# A minibinder against the gamma subunit of dissimilatory sulfite reductase

The binder covered a surface of short helices and loops in the C-terminal half of its target, the gamma subunit of *Desulfonema* dissimilatory sulfite reductase. Structures and outcomes alike were computed rather than measured, so every effect below reflects an assessment of a modelled interface.

Target sequence: MAQVDFKGKTFDVDEDGFILDYNQFCDEWIEYVKDQEGIDEMTDEHKLVIKVLQEYYEKNGIAPMVRVLSKLTKFKLKHIYELFPSGPGKGACKMAGLPKPTGCV

Starting binder, 75 residues: SREMRQLLAFLRRNGLFFSPQQEIVIADAAEAIEPDATEAEARRIAKNEFEKFGEKADGLLELYIQFRRELAAAQ

In silico complex, binder last:
């Protein structure tokens, strides 16, 4: 367990940098992860992916599987990788404030 | 899909076994990768998506790529 301080906000994170408490999510968290991922600009497409992930998580208590995310966003998986180079899990879910996916496994 | 059932059977025939829940995750990721993706693109995405399977990850990736080749050859 560790802490991140960024722009006056403190976030509790796991060993892989995922936020431990979804209630700590805020715009500063998005900006922090954006910098870590090397994403130049948050486009409307990035924001759509984040919104879809959060809405799904709030309703279902888990992150969507990649095919479901692709269907809900209408983005092909390779486009999601273009938006988030670390992929839908380590990139998009982390930025959305979701817990590290232990998956459906 | 039928292709994903074939993939899972292919994995078992080649001696790589997963739980039913793991098989769902594998099939879900594989189905999300475009059939017309280049082998390099498919390998890059699949490598990252299969990383969670630990010791089995490399074997899974190689068998998946081989399956894609065989499926393409049958077309």
């Amino acid at each position: 367990m560790a802490q991140v301080d960024f722009k006056g906000k403190t976030f509790d994170v796991d060993e892989d940098g995922f936020i431990l408490d979804y209630n700590q999510f805020c715009d500063e968290w998005i900006e922090y992860v954006k910098d870590q991922e090397g994403i130049d600009e948050m486009t409307d497409e990035h924001k759509l992916v984040i919104k879809v992930l959060q809405e799904y998580y709030e309703k279902n208590g888990i992150a969507p599987m990649v095919r479901v995310l692709s269907k809900l966003t209408k983005f092909k998986l390779k486009h999601i990788y273009e938006l988030f180079p670390s992929g839908p899990g380590k990139g998009a879910c982390k930025m959305a404030g979701l817990p590290k996916p232990t998956g459906c496994v | 899909s039928r292709e994903m059932r074939q993939l899972l059977a292919f994995l078992r025939r080649n001696g790589l076994f997963f739980s039913p829940q793991q098989e769902i995750v594998i099939a879900d990721a594989a189905e999300a990768i475009e059939p017309d993706a280049t082998e390099a693109e498919a390998r890059r995405i699949a490598k990252n998506e299969f990383e969670k399977f630990g010791e089995k990850a490399d074997g899974l990736l190689e068998l998946y790529i081989q399956f894609r080749r065989e499926l393409a050859a049958a077309q």

Initially, binder helix 2 lay against target Met65, Val66 and Arg67, while helix 3 met target Leu77, Lys78, Tyr81 and Lys90. Each candidate changed the current lead, the best binder up to that point, and was compared with it.

## The two contact helices

According to the prediction, Ala29 to Lys, in helix 2, made the binder worse at holding the target. The alanine had only grazed target Val66. The candidate could not be placed reliably on the target, leaving the cause unclear.

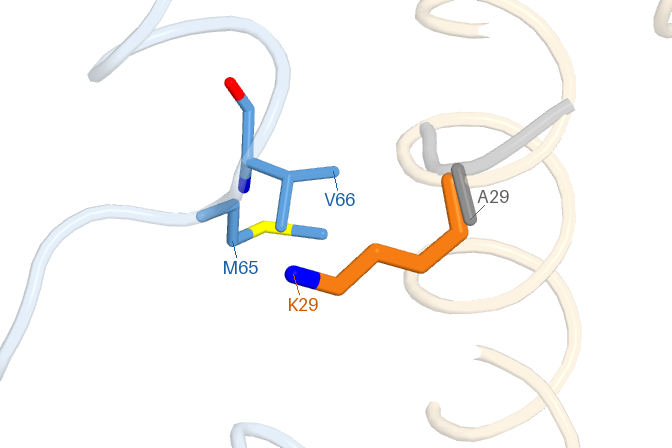
Ala29 to Lys, overlaid on the earlier design's pose near target Met65 and Val66, with the old side chain gray, the new one orange and target residues blue. In every panel, a dashed line is a polar contact in that particular model; the text goes by what most predictions agree on, which may be fewer bonds.

Glu31 to Asn, also in helix 2, seemingly lowered the computed affinity. The glutamate had rested against target Arg67, and the candidate had no dependable pose. A shorter, neutral side chain may have suited the positive arginine less well.

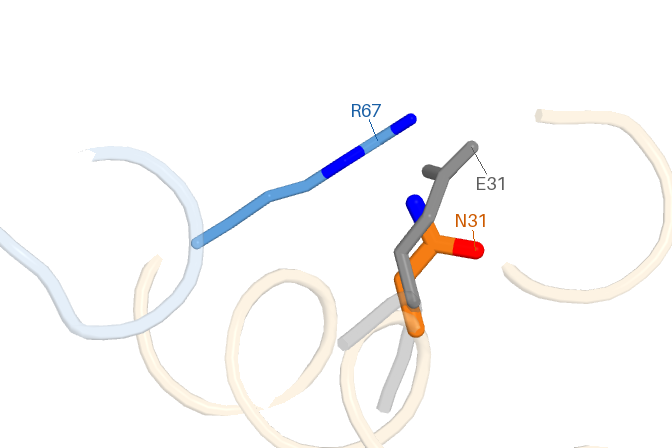
Glu31 to Asn, with target Arg67.

In our computational screen, Glu49 to Phe, in helix 3, was predicted to weaken binding. The glutamate had hydrogen-bonded to target Tyr81, which phenylalanine's side chain cannot do. That may explain the result, although the candidate's placement was uncertain.

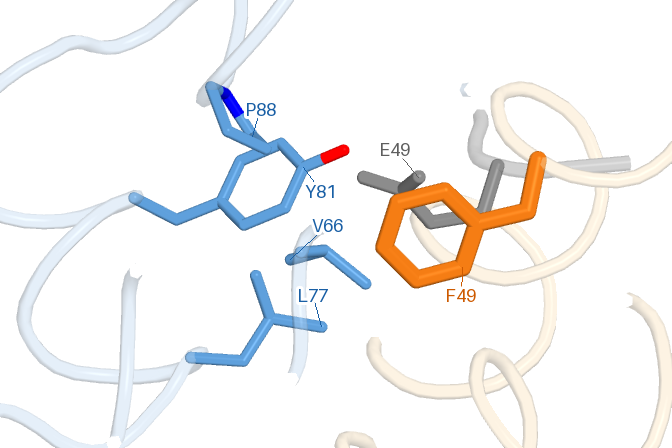
Glu49 to Phe, with target Val66, Leu77, Tyr81 and Pro88.

## The loops flanking helix 3

With Ala37 to Leu, affinity was estimated to be far higher than that of the current lead. This loop alanine had made no consistent target contact, whereas leucine reached target Lys78, probably covering the nonpolar stem of its side chain. The change was carried forward.

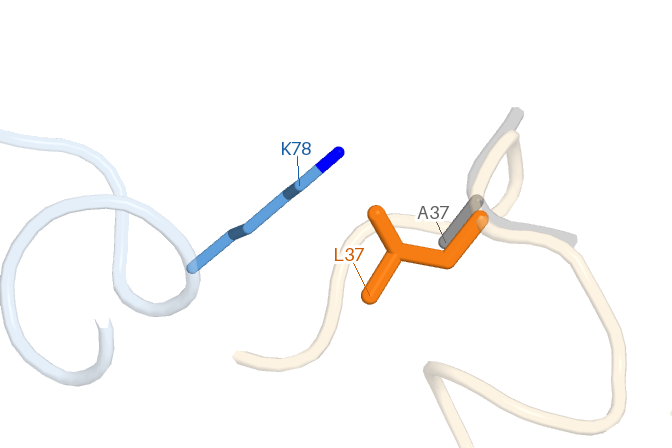
Ala37 to Leu, with target Lys78.

If tested, Glu49 to Gln with Lys52 to Glu would be expected to come out ahead of the current lead. Gln49 preserved the hydrogen bond and packing with target Tyr81. Loop residue Lys52 had merely brushed target Thr102 and Gly103, but Glu52 hydrogen-bonded to the Gly103 backbone. Binder Asp28 meanwhile lost a salt bridge to target Arg67. Both changes were kept, and neither could be credited alone.

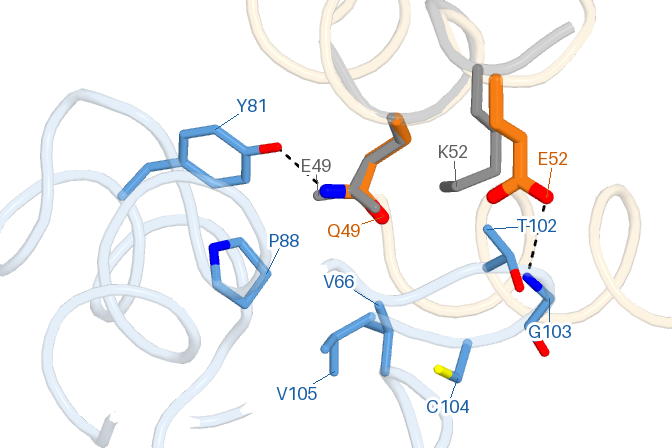
Glu49 to Gln and Lys52 to Glu, with target residues including Tyr81, Thr102 and Gly103.

## Contacts around target Arg67 and Tyr81

The prediction for Glu31 to Tyr was a much poorer hold on the target. Tyrosine still lay against target Arg67, but without a complementary charge. Elsewhere, binder Asp28 regained its salt bridge, while Glu52 lost its bond to target Gly103.

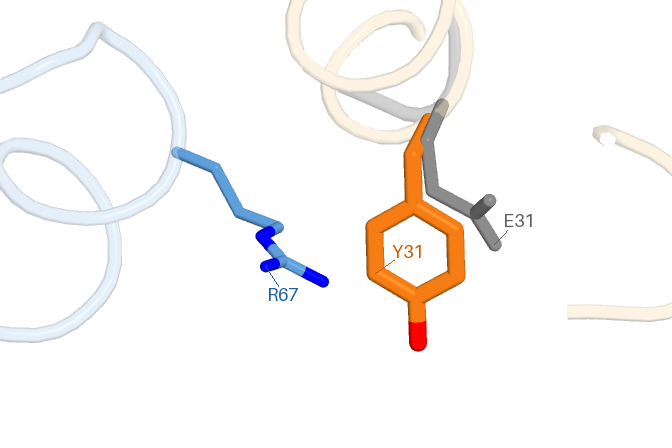
Glu31 to Tyr, with target Arg67.

Asn48 to Pro with Gln49 to Phe appeared to lower the modelled affinity sharply, and no reliable pose emerged. Both original residues had hydrogen-bonded to target Tyr81, and Asn48 also to the target Ser86 backbone. Neither new side chain could do so, and proline may also have distorted helix 3.

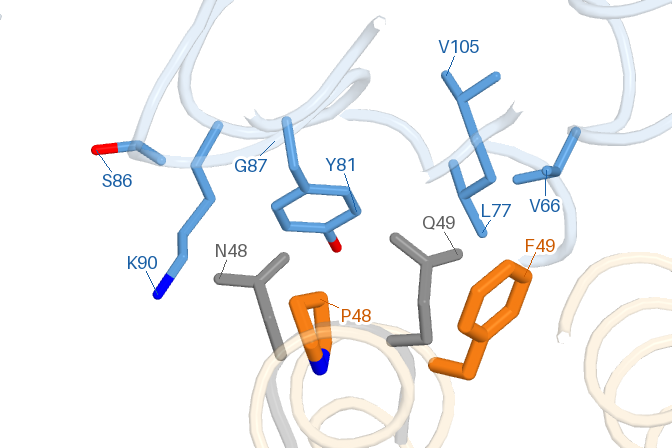
Asn48 to Pro and Gln49 to Phe, overlaid on the earlier design's pose near target Tyr81, Ser86 and Lys90.

Our screen predicted that Glu31 to Trp would greatly weaken binding. The ring retained contact with target Arg67, but binder Arg44 lost its hydrogen bond to the target Pro85 backbone, and Glu52 shifted from target Gly103 to Cys104. Aromatic bulk again seemed a poor substitute for charge.

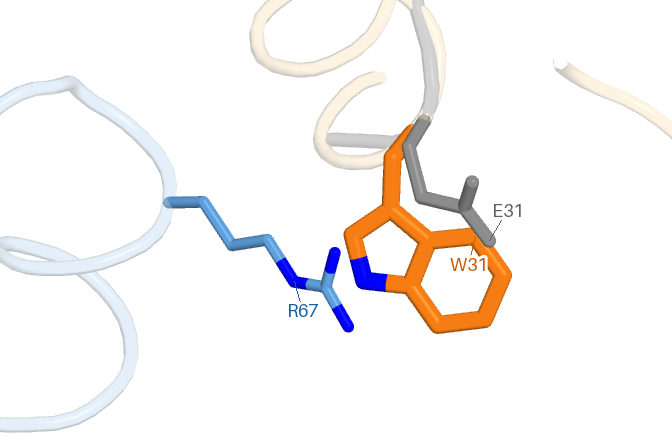
Glu31 to Trp, with target Arg67.

For Asn48 to Gln, estimated affinity fell far below that of the current lead. Glutamine still touched target Tyr81 and bonded to the Ser86 backbone, but the hydrogen bond to Tyr81 disappeared. One extra methylene probably left the amide unable to serve both partners.

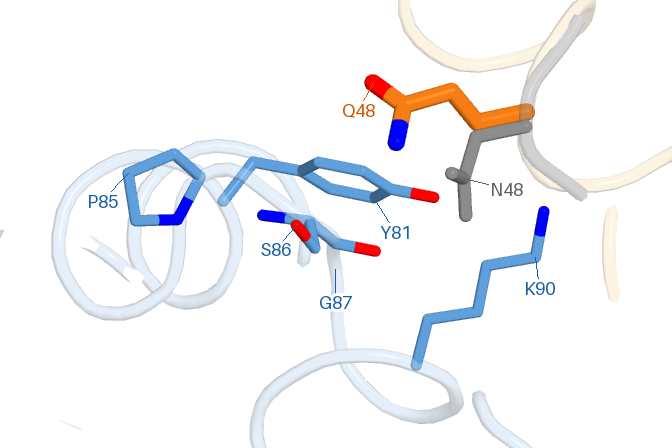
Asn48 to Gln, with target residues including Tyr81 and Ser86.

Asp28 to Asn, in helix 2, would be expected to fall behind the current lead in a test. Asparagine preserved the packing against target Met65 and Arg67 and the hydrogen bonds to the Val66 and Arg67 backbone. The cost may therefore have come from removing a negative charge near the arginine.

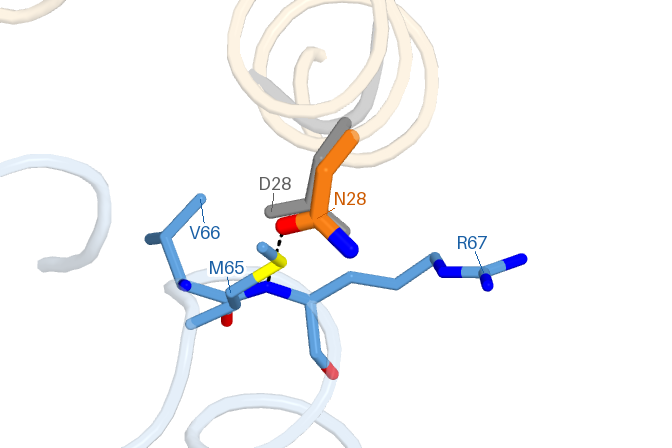
Asp28 to Asn, with target Met65, Val66 and Arg67.

By prediction, Ile45 to Ala left the binder much less able to hold the target. From helix 3, isoleucine had packed against target Leu77, Lys78 and Tyr81 at once. A methyl group presumably could not fill that space, and no trustworthy pose was found.

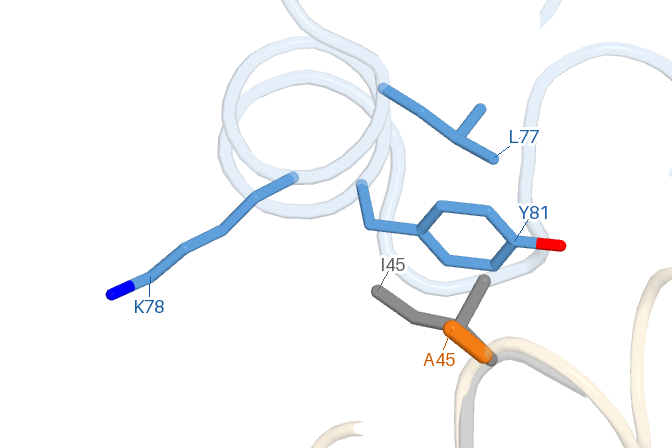
Ile45 to Ala, overlaid on the earlier design's pose near target Leu77, Lys78 and Tyr81.

Glu31 to Asn, repeated on the current lead, seemingly reduced the computed affinity. Asparagine touched target Arg67, but binder Val25 and Ala32 lost their packing against target Met65 and Leu77, respectively. Like both aromatic replacements, it had removed the charge facing the arginine.

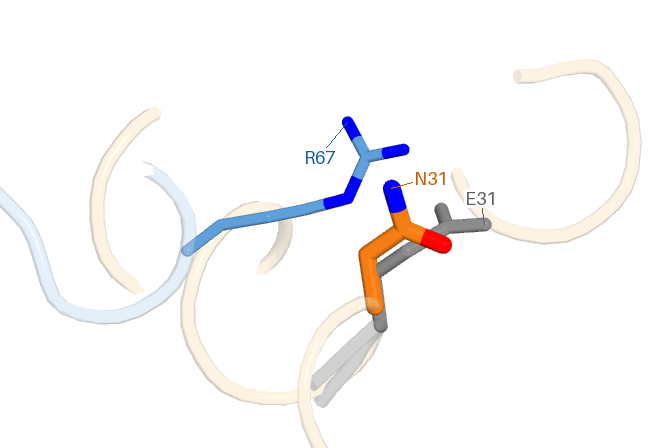
Glu31 to Asn, with target Arg67.

## Helix 4 and the wider binding face

In the screen, Leu61 to Tyr, in helix 4, was predicted to weaken binding substantially. Neither residue made steady target contact, so local contacts offered no explanation. Binder Ala32 and Arg44 lost their contacts with target Leu77 and Pro85, perhaps because the larger ring disturbed the binder's fold.

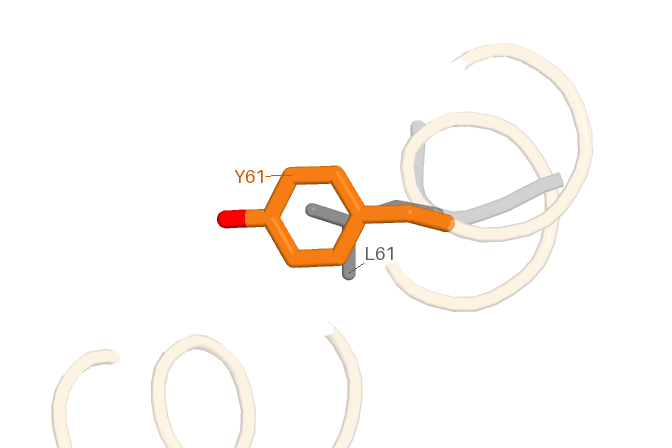
Leu61 to Tyr, with no target residue close enough to be drawn.

Ala32 to Tyr with Arg44 to Tyr gave an estimated affinity far below the current lead's. In helix 2, Ala32 had touched only target Leu77, whereas Tyr32 also reached Val66, Arg67 and Ser70. In helix 3, Tyr44 kept the bond to target Pro85 and added packing on Tyr81. However, binder Ile24 and Val25 left target Met65, and Asp28 lost its bond to the Arg67 backbone. One or both rings may have displaced helix 2.

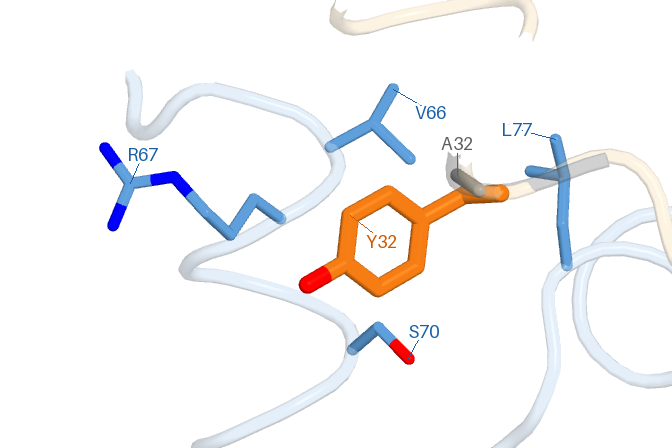
Ala32 to Tyr, with target Val66, Arg67, Ser70 and Leu77.

In a test, Leu37 to Met with Glu52 to Asp would be predicted to trail the current lead. Methionine only skimmed target Lys78, where leucine had packed. The shorter aspartate lost the bond to target Gly103 and just grazed Lys100. Either loss could have been responsible.

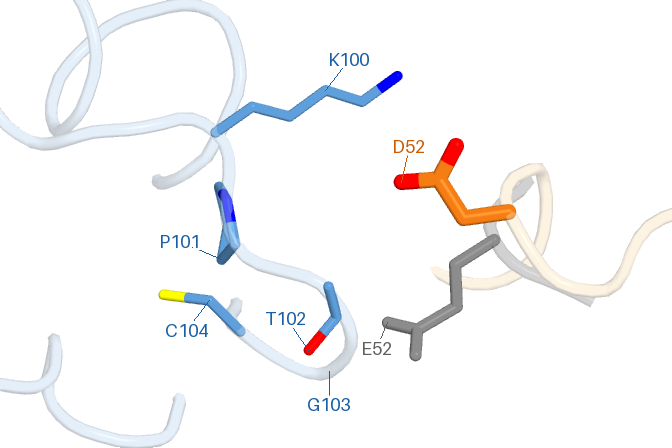
Glu52 to Asp, with target Lys100 through Cys104.

According to the prediction, Asp28 to Asn with Glu41 to Met made the binder far worse at holding the target. Asn28 kept its packing but lost the bonds to the target Val66 and Arg67 backbone. In helix 3, Glu41's salt bridge to target Lys78 gave way to no lasting contact. The drop exceeded that for Asn28 alone, suggesting that the bridge mattered.

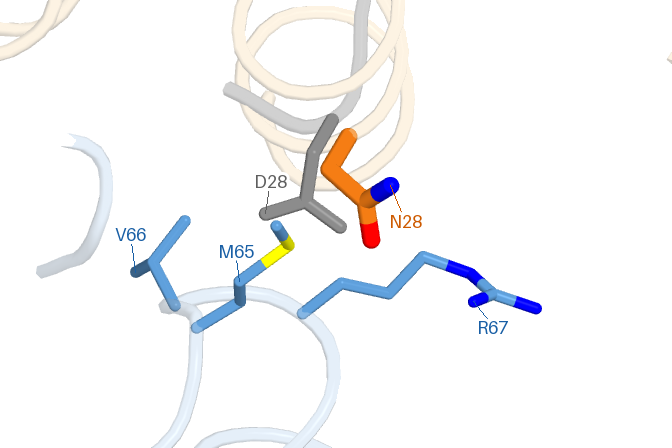
Asp28 to Asn, with target Met65, Val66 and Arg67.

Ala29 to Lys, repeated on the current lead, seemingly raised the computed affinity. Alanine had lacked a steady partner, whereas lysine hydrogen-bonded to the backbone of target Cys104 and Val105. Binder Gln49 also gained a bond to Val105, although Ile24 and Val25 left target Met65. The intervening changes at positions 37, 49 and 52 may have positioned the binder so that lysine could reach the target's tail. The change was kept.

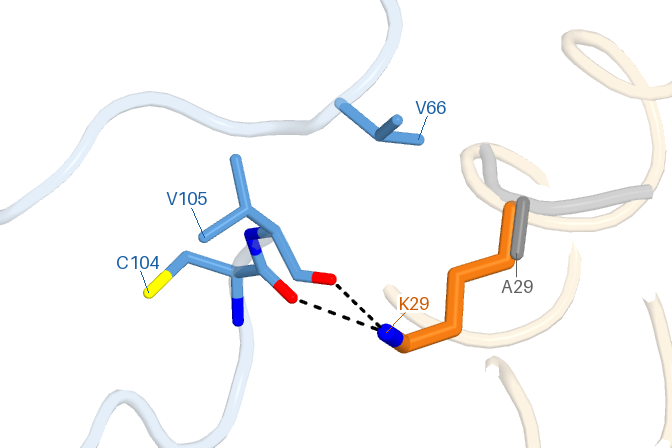
Ala29 to Lys, with target Val66, Cys104 and Val105.

## The complete interface

The best design combined Ala29 to Lys, Ala37 to Leu, Glu49 to Gln and Lys52 to Glu. It had a confidently modelled interface and was predicted to bind far better than the starting binder.

Final binder: SREMRQLLAFLRRNGLFFSPQQEIVIADKAEAIEPDLTEAEARRIAKNQFEEFGEKADGLLELYIQFRRELAAAQ

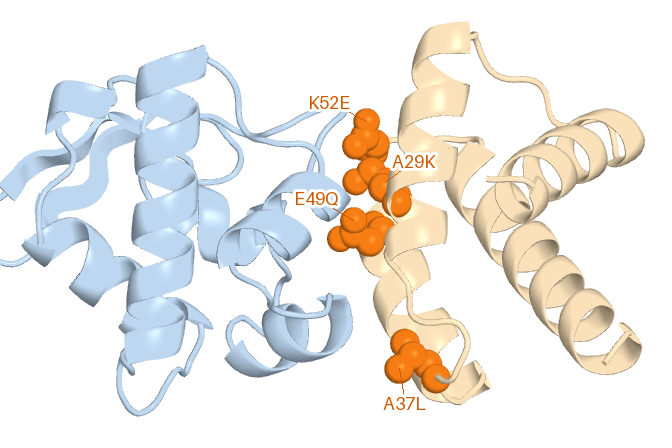
The whole final complex, with the target pale blue, the binder pale orange and side chains that differ from the start as orange spheres.

The predictions favored acidic binder residues opposite the target's positive charges: Asp28 and Glu31 beside Arg67, and probably Glu41 beside Lys78. They also favored branched nonpolar side chains, with Ile45 against target Leu77, Lys78 and Tyr81, and Leu37 along Lys78. Target Tyr81 was best served by hydrogen-bonding partners, the short amide of Asn48 and a polar residue such as Gln49. The target's C-terminal backbone suited long polar side chains, namely Glu52 and, once the other changes were present, Lys29.

The predictions argued against neutralizing binder positions 28 or 31, shrinking Ile45 or lengthening Asn48. They also disfavored aromatic rings at 31, 49 and 61, and at 32 and 44 together, even where those rings added contacts.